# Substitutions in a minibinder directed at a bacterial BFN domain-containing protein

The binder covers a surface of a bacterial BFN domain-containing protein made up of strands, a helical stretch and adjoining loops. Aliphatic and aromatic side chains on this surface are accompanied by several charged ones.

Target sequence: MYKEAKYITTIPGNDRKTAYLLCKNPKILVPMELKDESNFFYPDLCTIFRHILTTLRAEVVSSKIYKLQDGAFYTYLTLKQERKFTDINIPPVVALKICRMLDTPIFIDEKIIKNLGFFVSREMIENALKDSTKDH

Starting minibinder, 63 residues: MSISKLEFKVFIEVVKNPGSDDKSFLEDMSEEERKIYKEFKKVYTKEELIETLKTMREVFDED

Modelled complex:
């Protein structure tokens, strides 16, 4: 079973980066450690990818984070071409950037959410935002 | 507590305490949390952290 999530941010650390995705229901924040430093993001790749989609009359529908194995996350990107749906495996870093660029849904397997996720409350977020604006 | 949960805790504390010159909030942090704080200061502005929280709030607002 999959739950829809939003890619929030990537937080760098000393020797690793962690992407955070927030599941919509229930509100659970899921950390996704990026074990391999992605030199994959090149500024022109997004432009090239949009060109390829346009040329093929295809669109990105969603992505699914479907497996965690040996510390690595595995992700499909779902494409629609006319009336056909095709899933392609792509690196999670790339999927997150594409989905953010195209504002497409991201889904996470429930087993991953149960394994790694932790609850977040609206109150915690609202209180932090209120405190940040009360500074003089 | 996992390292990722600690990272998020530190993130929230930085946003909540806009007077980051106040040494007292650092005194309540463990050594591991302080290390995370140092990395955040290298990478993020406070404004970027606030925008991240606004993004999270939008997810709650979509309900």
């Amino acid at each position: 079973m999959y739950k829809e999530a939003k890619y929030i941010t990537t937080i760098p650390g000393n020797d690793r980066k962690t992407a955070y995705l927030l599941c919509k229901n229930p509100k659970i924040l899921v950390p996704m450690e990026l074990k391999d430093e992605s030199n994959f993001f090149y500024p022109d790749l997004c432009t090239i990818f949009r060109h390829i989609l346009t040329t093929l009359r295809a669109e990105v529908v969603s992505s699914k984070i479907y497996k965690l194995q040996d510390g690595a996350f595995y992700t499909y990107l779902t494409l629609k071409q006319e009336r056909k749906f095709t899933d392609i495996n792509i690196p999670p870093v790339v999927a997150l950037k594409i989905c953010r660029m195209l504002d497409t849904p991201i889904f996470i397997d429930e087993k991953i959410i149960k394994n790694l996720g932790f609850f977040v409350s609206r109150e915690m977020i609202e209180n932090a935002l209120k405190d940040s604006t009360k500074d003089h | 507590m996992s390292i990722s949960k600690l990272e998020f805790k530190v993130f929230i504390e930085v946003v909540k305490n806009p007077g980051s010159d106040d040494k007292s909030f650092l005194e309540d942090m463990s050594e591991e949390e302080r290390k995370i704080y140092k990395e955040f200061k290298k990478v993020y502005t406070k404004e970027e952290l606030i925008e991240t929280l606004k993004t999270m709030r939008e997810v709650f607002d979509e309900d």

Binder helix 1 lies against target Y20, L29, P31, F118, M124 and A128, while helix 3 and the following loop meet target T10, I11 and P12. Binder helix 4 covers the nonpolar target residues I8, L22, V120, I125 and L129, and this helix and the tail form salt bridges with target K6, K24, K27, R122 and E126.

All structures and all effects of sequence changes described here come from computational prediction rather than measurement. Each mutant is made from, and compared with, the running best, which is initially the starting design.

## 1. Binder positions 7 and 61

Changing E to D at position 7 and D to G at position 61 is predicted to weaken binding. In helix 1, the shorter aspartate loses the hydrogen bond to target Y20. In helix 4, glycine gives up the salt bridge to target R122 and may also loosen the helix. Either loss could matter, and the starting design remains the running best.

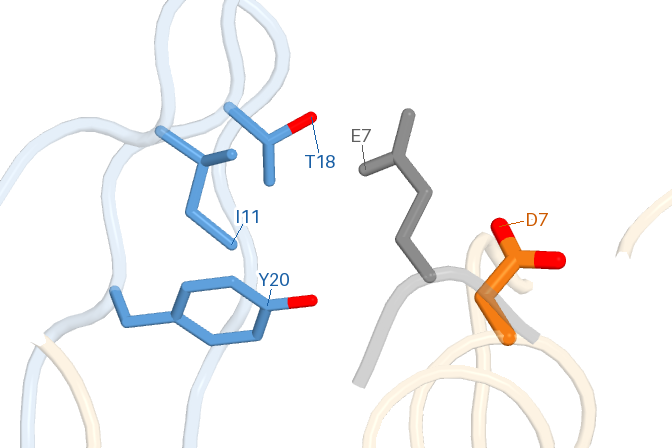
E to D at position 7 beside target I11, T18 and Y20, with the old side chain in gray, the new one in orange and target residues in blue. In every panel, a dashed line is a polar contact in that particular model; only those that persist from model to model count as bonds in the text.

## 2. Binder positions 4 and 7

With S to P at position 4 and E to Q at position 7, the modelled interaction gets stronger. Proline retains the contacts with target Y20 and P31, including a backbone hydrogen bond to the tyrosine, and glutamine preserves the other hydrogen bond to it. These unchanged contacts do not explain the gain, although proline may steady the start of helix 1. Both substitutions are carried forward.

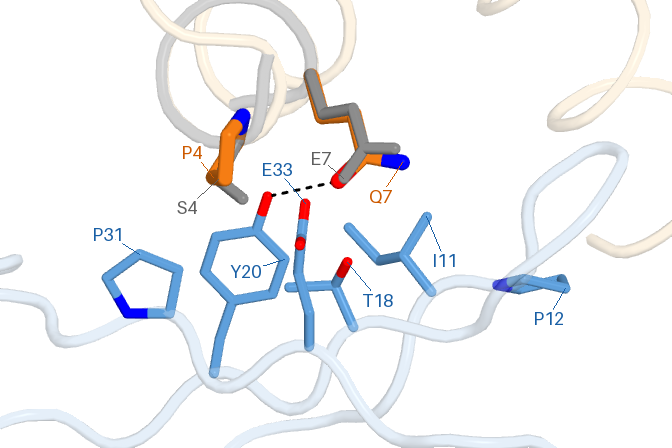
S to P at position 4 and E to Q at position 7, near target T18, Y20 and P31.

## 3. Binder positions 12 and 53

The combination of I to E at position 12 and L to S at position 53 is predicted to be severely deleterious and is discarded. In the running best, binder I12 rests on target M124 and A128, and binder L53 on target I125 and L129. The mutant cannot be placed reliably, plausibly because two polar side chains are poor partners for this nonpolar helical face.

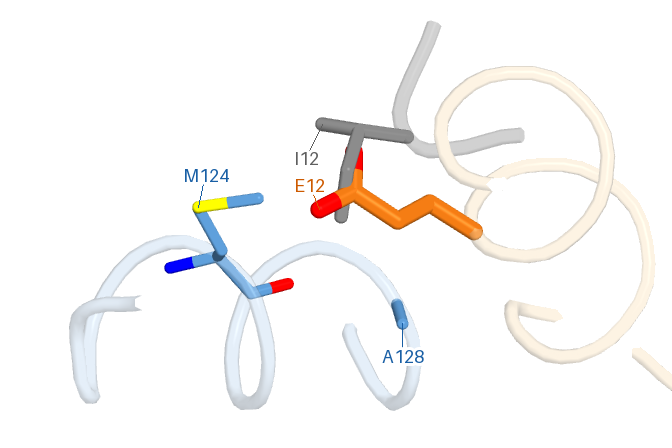
I to E at position 12, with target M124 and A128.

## 4. Binder positions 56 and 60

Substituting M to L at position 56 and F to L at position 60 is predicted to be harmful. In helix 4, L56 keeps target I8, L22 and I125 but no longer reaches target L29. Binder L60 gains target L22 while losing target V120, S121 and I125. Shorter side chains may fill this hydrophobic patch less completely, and the mutant is set aside.

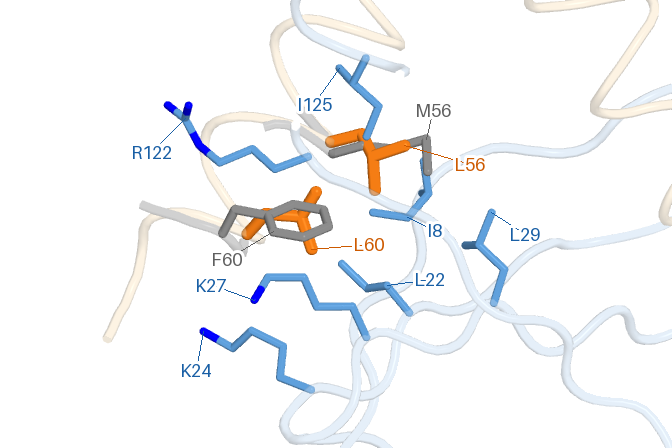
M to L at position 56 and F to L at position 60, among target I8, L22, L29 and I125.

## 5. Binder positions 8 and 62

The modelled interaction gets much weaker with F to I at position 8 and E to Y at position 62, and neither is kept. Binder I8 still touches target L29 and adds target Y20, but loses target F118, V120 and M124. In the tail, tyrosine lies against target K24 without the former salt bridge. Both the lost charge pair and a β-branched residue in helix 1 could contribute.

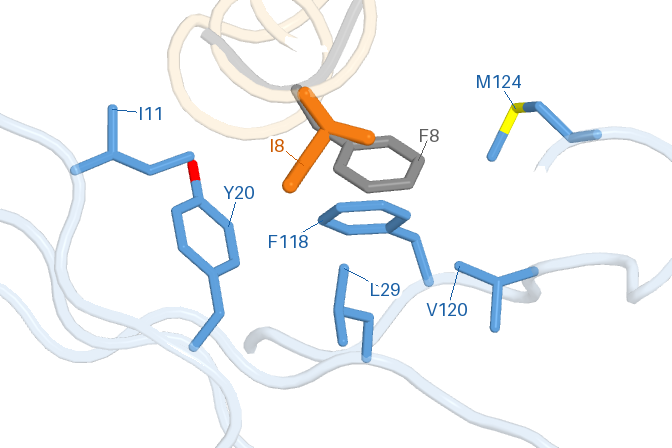
F to I at position 8, with target Y20, L29, F118, V120 and M124.

## 6. Binder positions 59 and 60

Together, V to I at position 59 and F to N at position 60 are predicted to weaken binding greatly. Binder I59 retains target K6 and L22 but loses target K24 and K27. Asparagine touches only target K27, whereas phenylalanine also covers target V120 through R122 and I125. A small amide probably suits that surface poorly. The running best is unchanged.

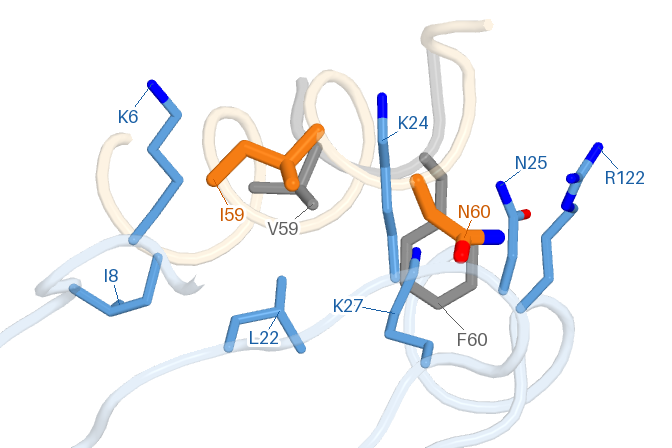
V to I at position 59 and F to N at position 60, near target K6, L22, K24 and K27.

## 7. Binder positions 16 and 53

The mutant with K to Y at position 16 and L to A at position 53 is predicted to be very harmful and is dropped. Its placement is too uncertain to assign new contacts. Tyrosine removes a positive charge beside target D131, and alanine is probably too small to replace leucine against target I125 and L129.

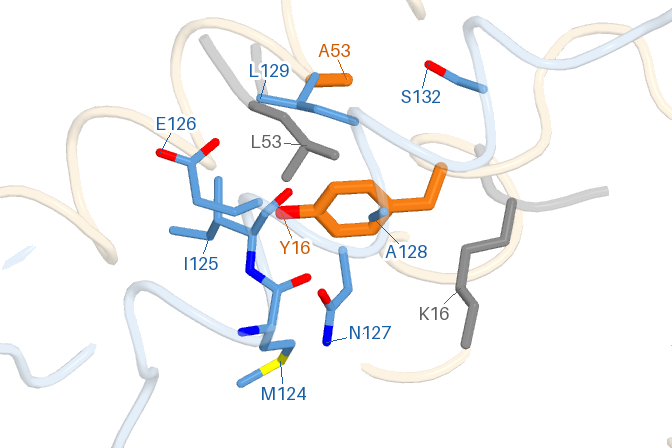
K to Y at position 16 and L to A at position 53, superimposed on the earlier design's pose beside target I125, A128 and L129.

## 8. Binder positions 59 and 63

Changing V to T at position 59 and D to E at position 63 is predicted to be deleterious. The terminal glutamate preserves the salt bridge to target K27. Threonine keeps target L22 and K24 but loses target K6 and K27, and its hydroxyl may be a poor substitute for a methyl group beside leucine. Neither substitution is retained.

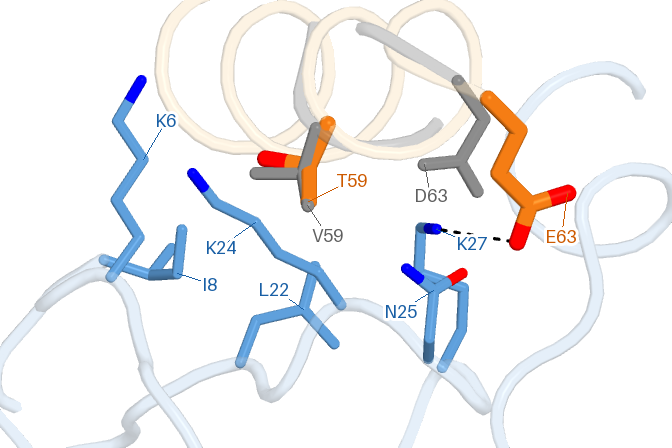
V to T at position 59 and D to E at position 63, with target K6, L22, K24 and K27.

## 9. Binder positions 15 and 43

With V to I at position 15 and V to A at position 43, the modelled interaction gets weaker. The original valines, in helices 1 and 3, sit against target A128 and P12 respectively, and their replacements only graze these residues. Looser packing at either site may be responsible, and both valines stay for the next mutant.

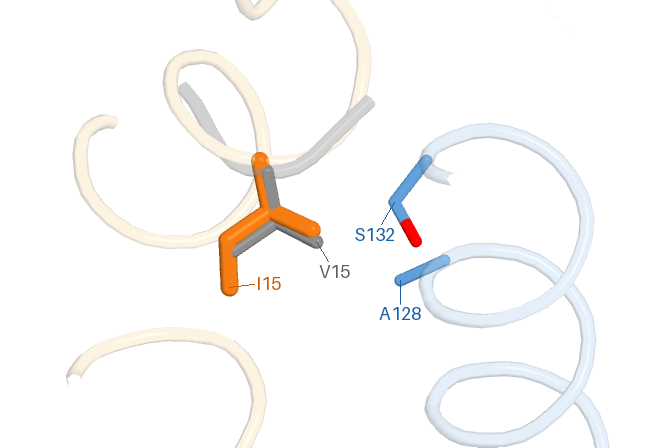
V to I at position 15, beside target A128 and S132.

## 10. Binder positions 18 and 43

Substituting P to I at position 18 and V to S at position 43 is predicted to be beneficial. The loop residue at position 18 exchanges a contact with target D135 for one with target S132, which binder I50 no longer touches. Serine maintains the contact with target P12. These small shifts offer no clear explanation, but the mutant becomes the running best.

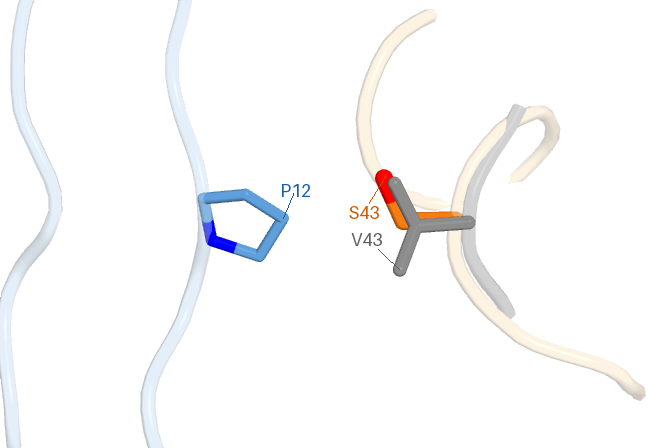
V to S at position 43, beside target P12.

## 11. Binder positions 56 and 60

On the updated running best, M to L at position 56 and F to L at position 60 are again predicted to weaken binding. Binder L56 loses target L29, and binder L60 touches only target L22 and K27, withdrawing from target V120 through R122 and I125. Incomplete packing remains a plausible cause, and the pair is not adopted.

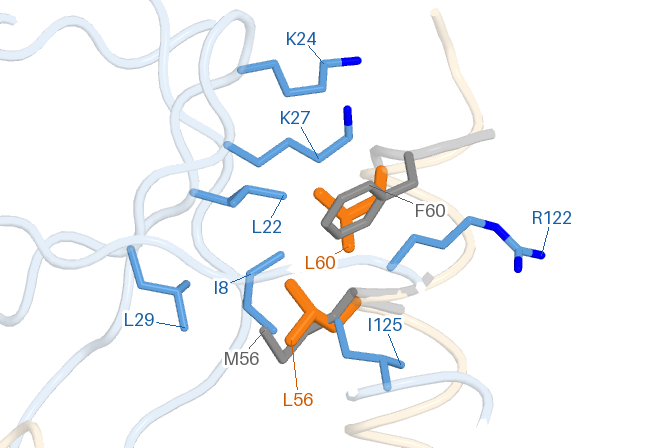
M to L at position 56 and F to L at position 60, with target L22, K27, L29, R122 and I125.

## 12. Binder positions 5 and 57

The pairing of K to A at position 5 with R to E at position 57 is predicted to be strongly deleterious. Alanine still contacts target F118. In helix 4, however, the salt bridge from arginine to target E126 gives way to two neighboring negative charges. Repulsion is a likely contributor, though the substitutions are not tested separately. Both are discarded.

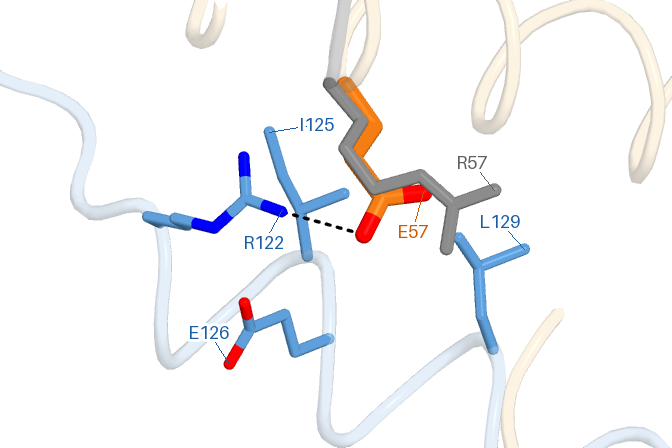
R to E at position 57, near target R122, I125, E126 and L129.

## 13. Binder positions 15 and 60

With V to S at position 15 and F to D at position 60, the modelled interaction gets far weaker. Serine only brushes target A128, where valine makes contact. Aspartate forms a salt bridge to target R122, but binder D61 loses its own, and the ring's contacts with target V120 and I125 disappear. The mutant seems to surrender packing for no additional charge pair and is not kept.

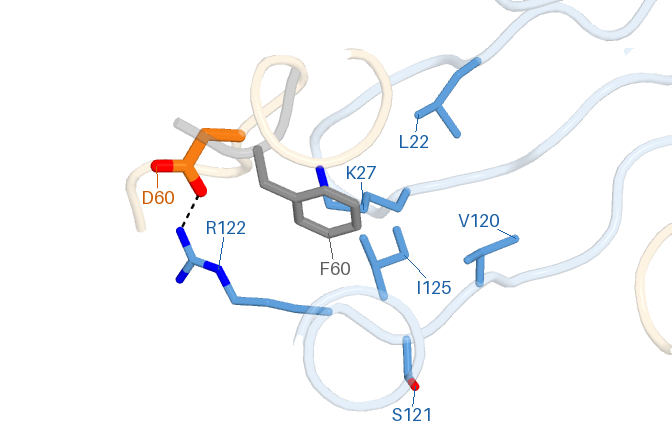
F to D at position 60, with target K27, V120, R122 and I125.

## 14. Binder positions 8 and 60

Changing F to M at position 8 and F to L at position 60 is predicted to strengthen binding. Methionine keeps target L29 and F118 and trades target V120 and M124 for Y20. Leucine contacts target L22, K27, V120 and R122, while binder V59 and E62 gain backbone hydrogen bonds to target K27. Both substitutions are carried forward. Since leucine is accommodated at position 60 here, position 56 may account for the cost in mutants 4 and 11.

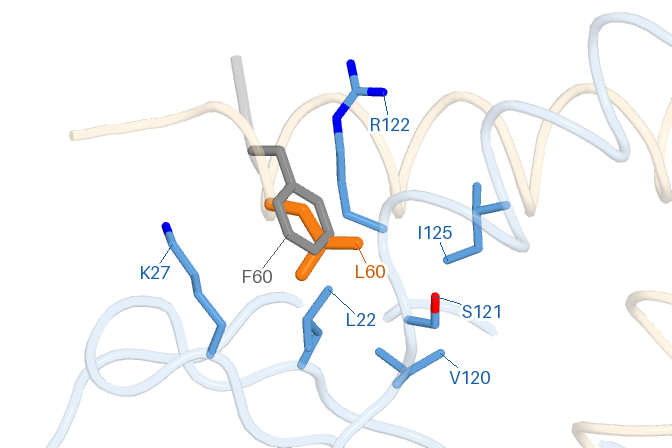
F to L at position 60, among target L22, K27, V120 and R122.

## 15. Binder positions 5 and 40

The mutant with K to E at position 5 and F to I at position 40 is predicted to be helpful and becomes the running best. The two positions keep their respective partners, target F118 and I11, and binder F11 now also settles against target I11. A smaller residue in helix 3 may make room for this, although the charge reversal in helix 1 could also contribute.

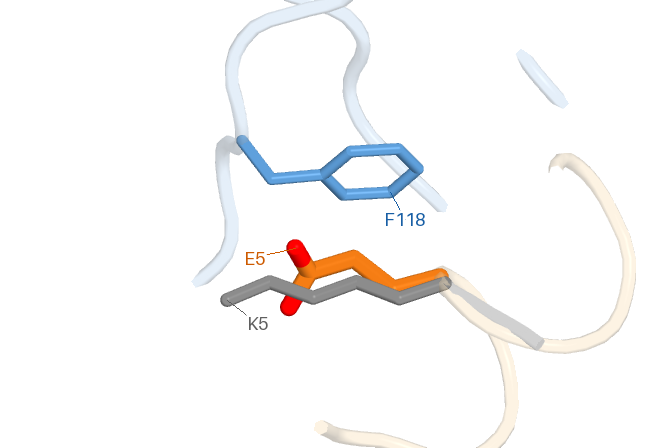
K to E at position 5, beside target F118.

## 16. Binder positions 59 and 62

Substituting V to E at position 59 and E to D at position 62 is predicted to be harmful. Binder E59 adds a salt bridge to target K24 and binder D62 preserves one, but both positions lose their backbone hydrogen bonds to target K27. A second carboxylate on the same lysine apparently does not compensate, and the running best stands.

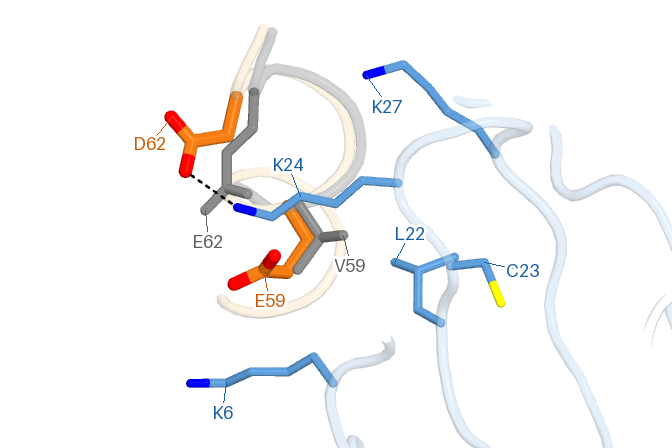
V to E at position 59 and E to D at position 62, near target K6, L22, K24 and K27.

## 17. Binder positions 53 and 60

Together, L to E at position 53 and L to I at position 60 are predicted to weaken binding sharply. Glutamate loses target I125 and places a charge against target L129. Isoleucine keeps target K27 and gains target I125, but loses target L22, V120 and R122. Both the charge and the altered branching may disturb the seating of helix 4, and neither substitution is retained.

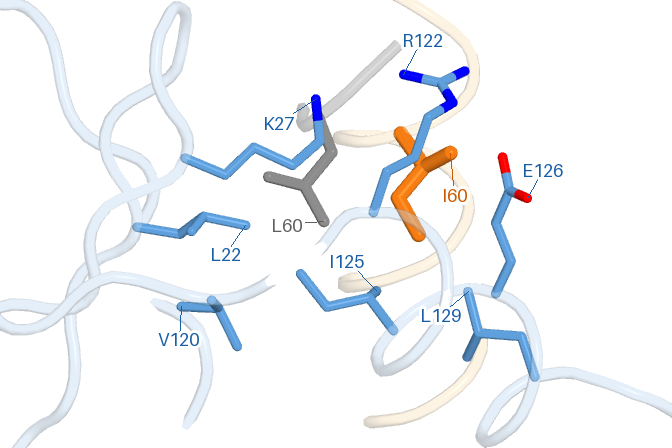
L to I at position 60, with target L22, K27, V120, R122 and I125.

## 18. Binder positions 20 and 60

Changing S to N at position 20 and L to F at position 60 is predicted to be neutral, leaving the running best in place. The loop loses a marginal contact with target H136. Phenylalanine recovers target S121, I125 and the backbone hydrogen bond to target R122, while binder V59 and E62 lose theirs to target K27. Leucine and phenylalanine thus seem comparable, which points indirectly to position 8 for the gain in mutant 14.

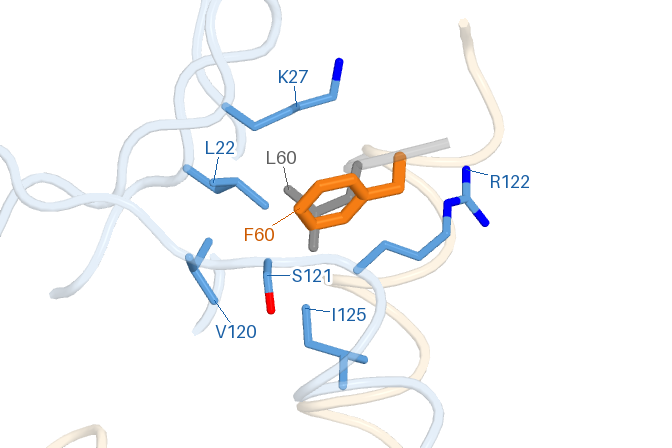
L to F at position 60, with target K27, V120, S121, R122 and I125.

## The final design and the preferences of this target

Mutant 15 is the best overall and is predicted to bind far more strongly than the starting design, with a confidently modelled interface. Its substituted residues are P4, E5, Q7, M8, I18, I40, S43 and L60.

Final sequence: MSIPELQMKVFIEVVKNIGSDDKSFLEDMSEEERKIYKEIKKSYTKEELIETLKTMREVLDED

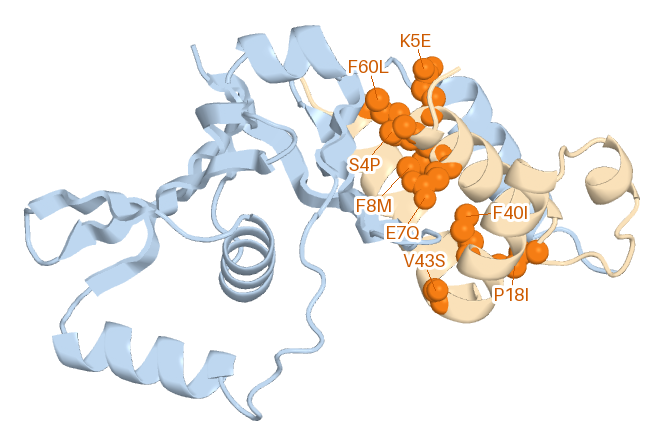
The whole final complex, with the target in pale blue, the binder in pale orange and side chains that differ from the start as orange spheres.

Because every mutant carries two substitutions, preferences at individual positions are inferences. The predictions chiefly favor a nonpolar face on binder helix 4: leucine at position 53 against target I125 and L129, methionine at 56 reaching target I8 and L29, valine at 59 on target L22, and leucine or phenylalanine at 60 beside target V120. Around this face they favor complementary charges, with binder R57, D61 and E62 paired with target E126, R122 and K24 respectively.

In helix 1, the predictions favor proline at position 4, a side chain at 7 long enough to hydrogen bond with target Y20, and a hydrophobic residue at 8, such as methionine, that reaches target F118. They disfavor designs with a small or charged residue at 53, a polar residue at 59 or 60, isoleucine at 8 or 60, or a negative charge at 57 next to target E126. On this surface, a new salt bridge is not expected to make up for lost packing or backbone hydrogen bonds.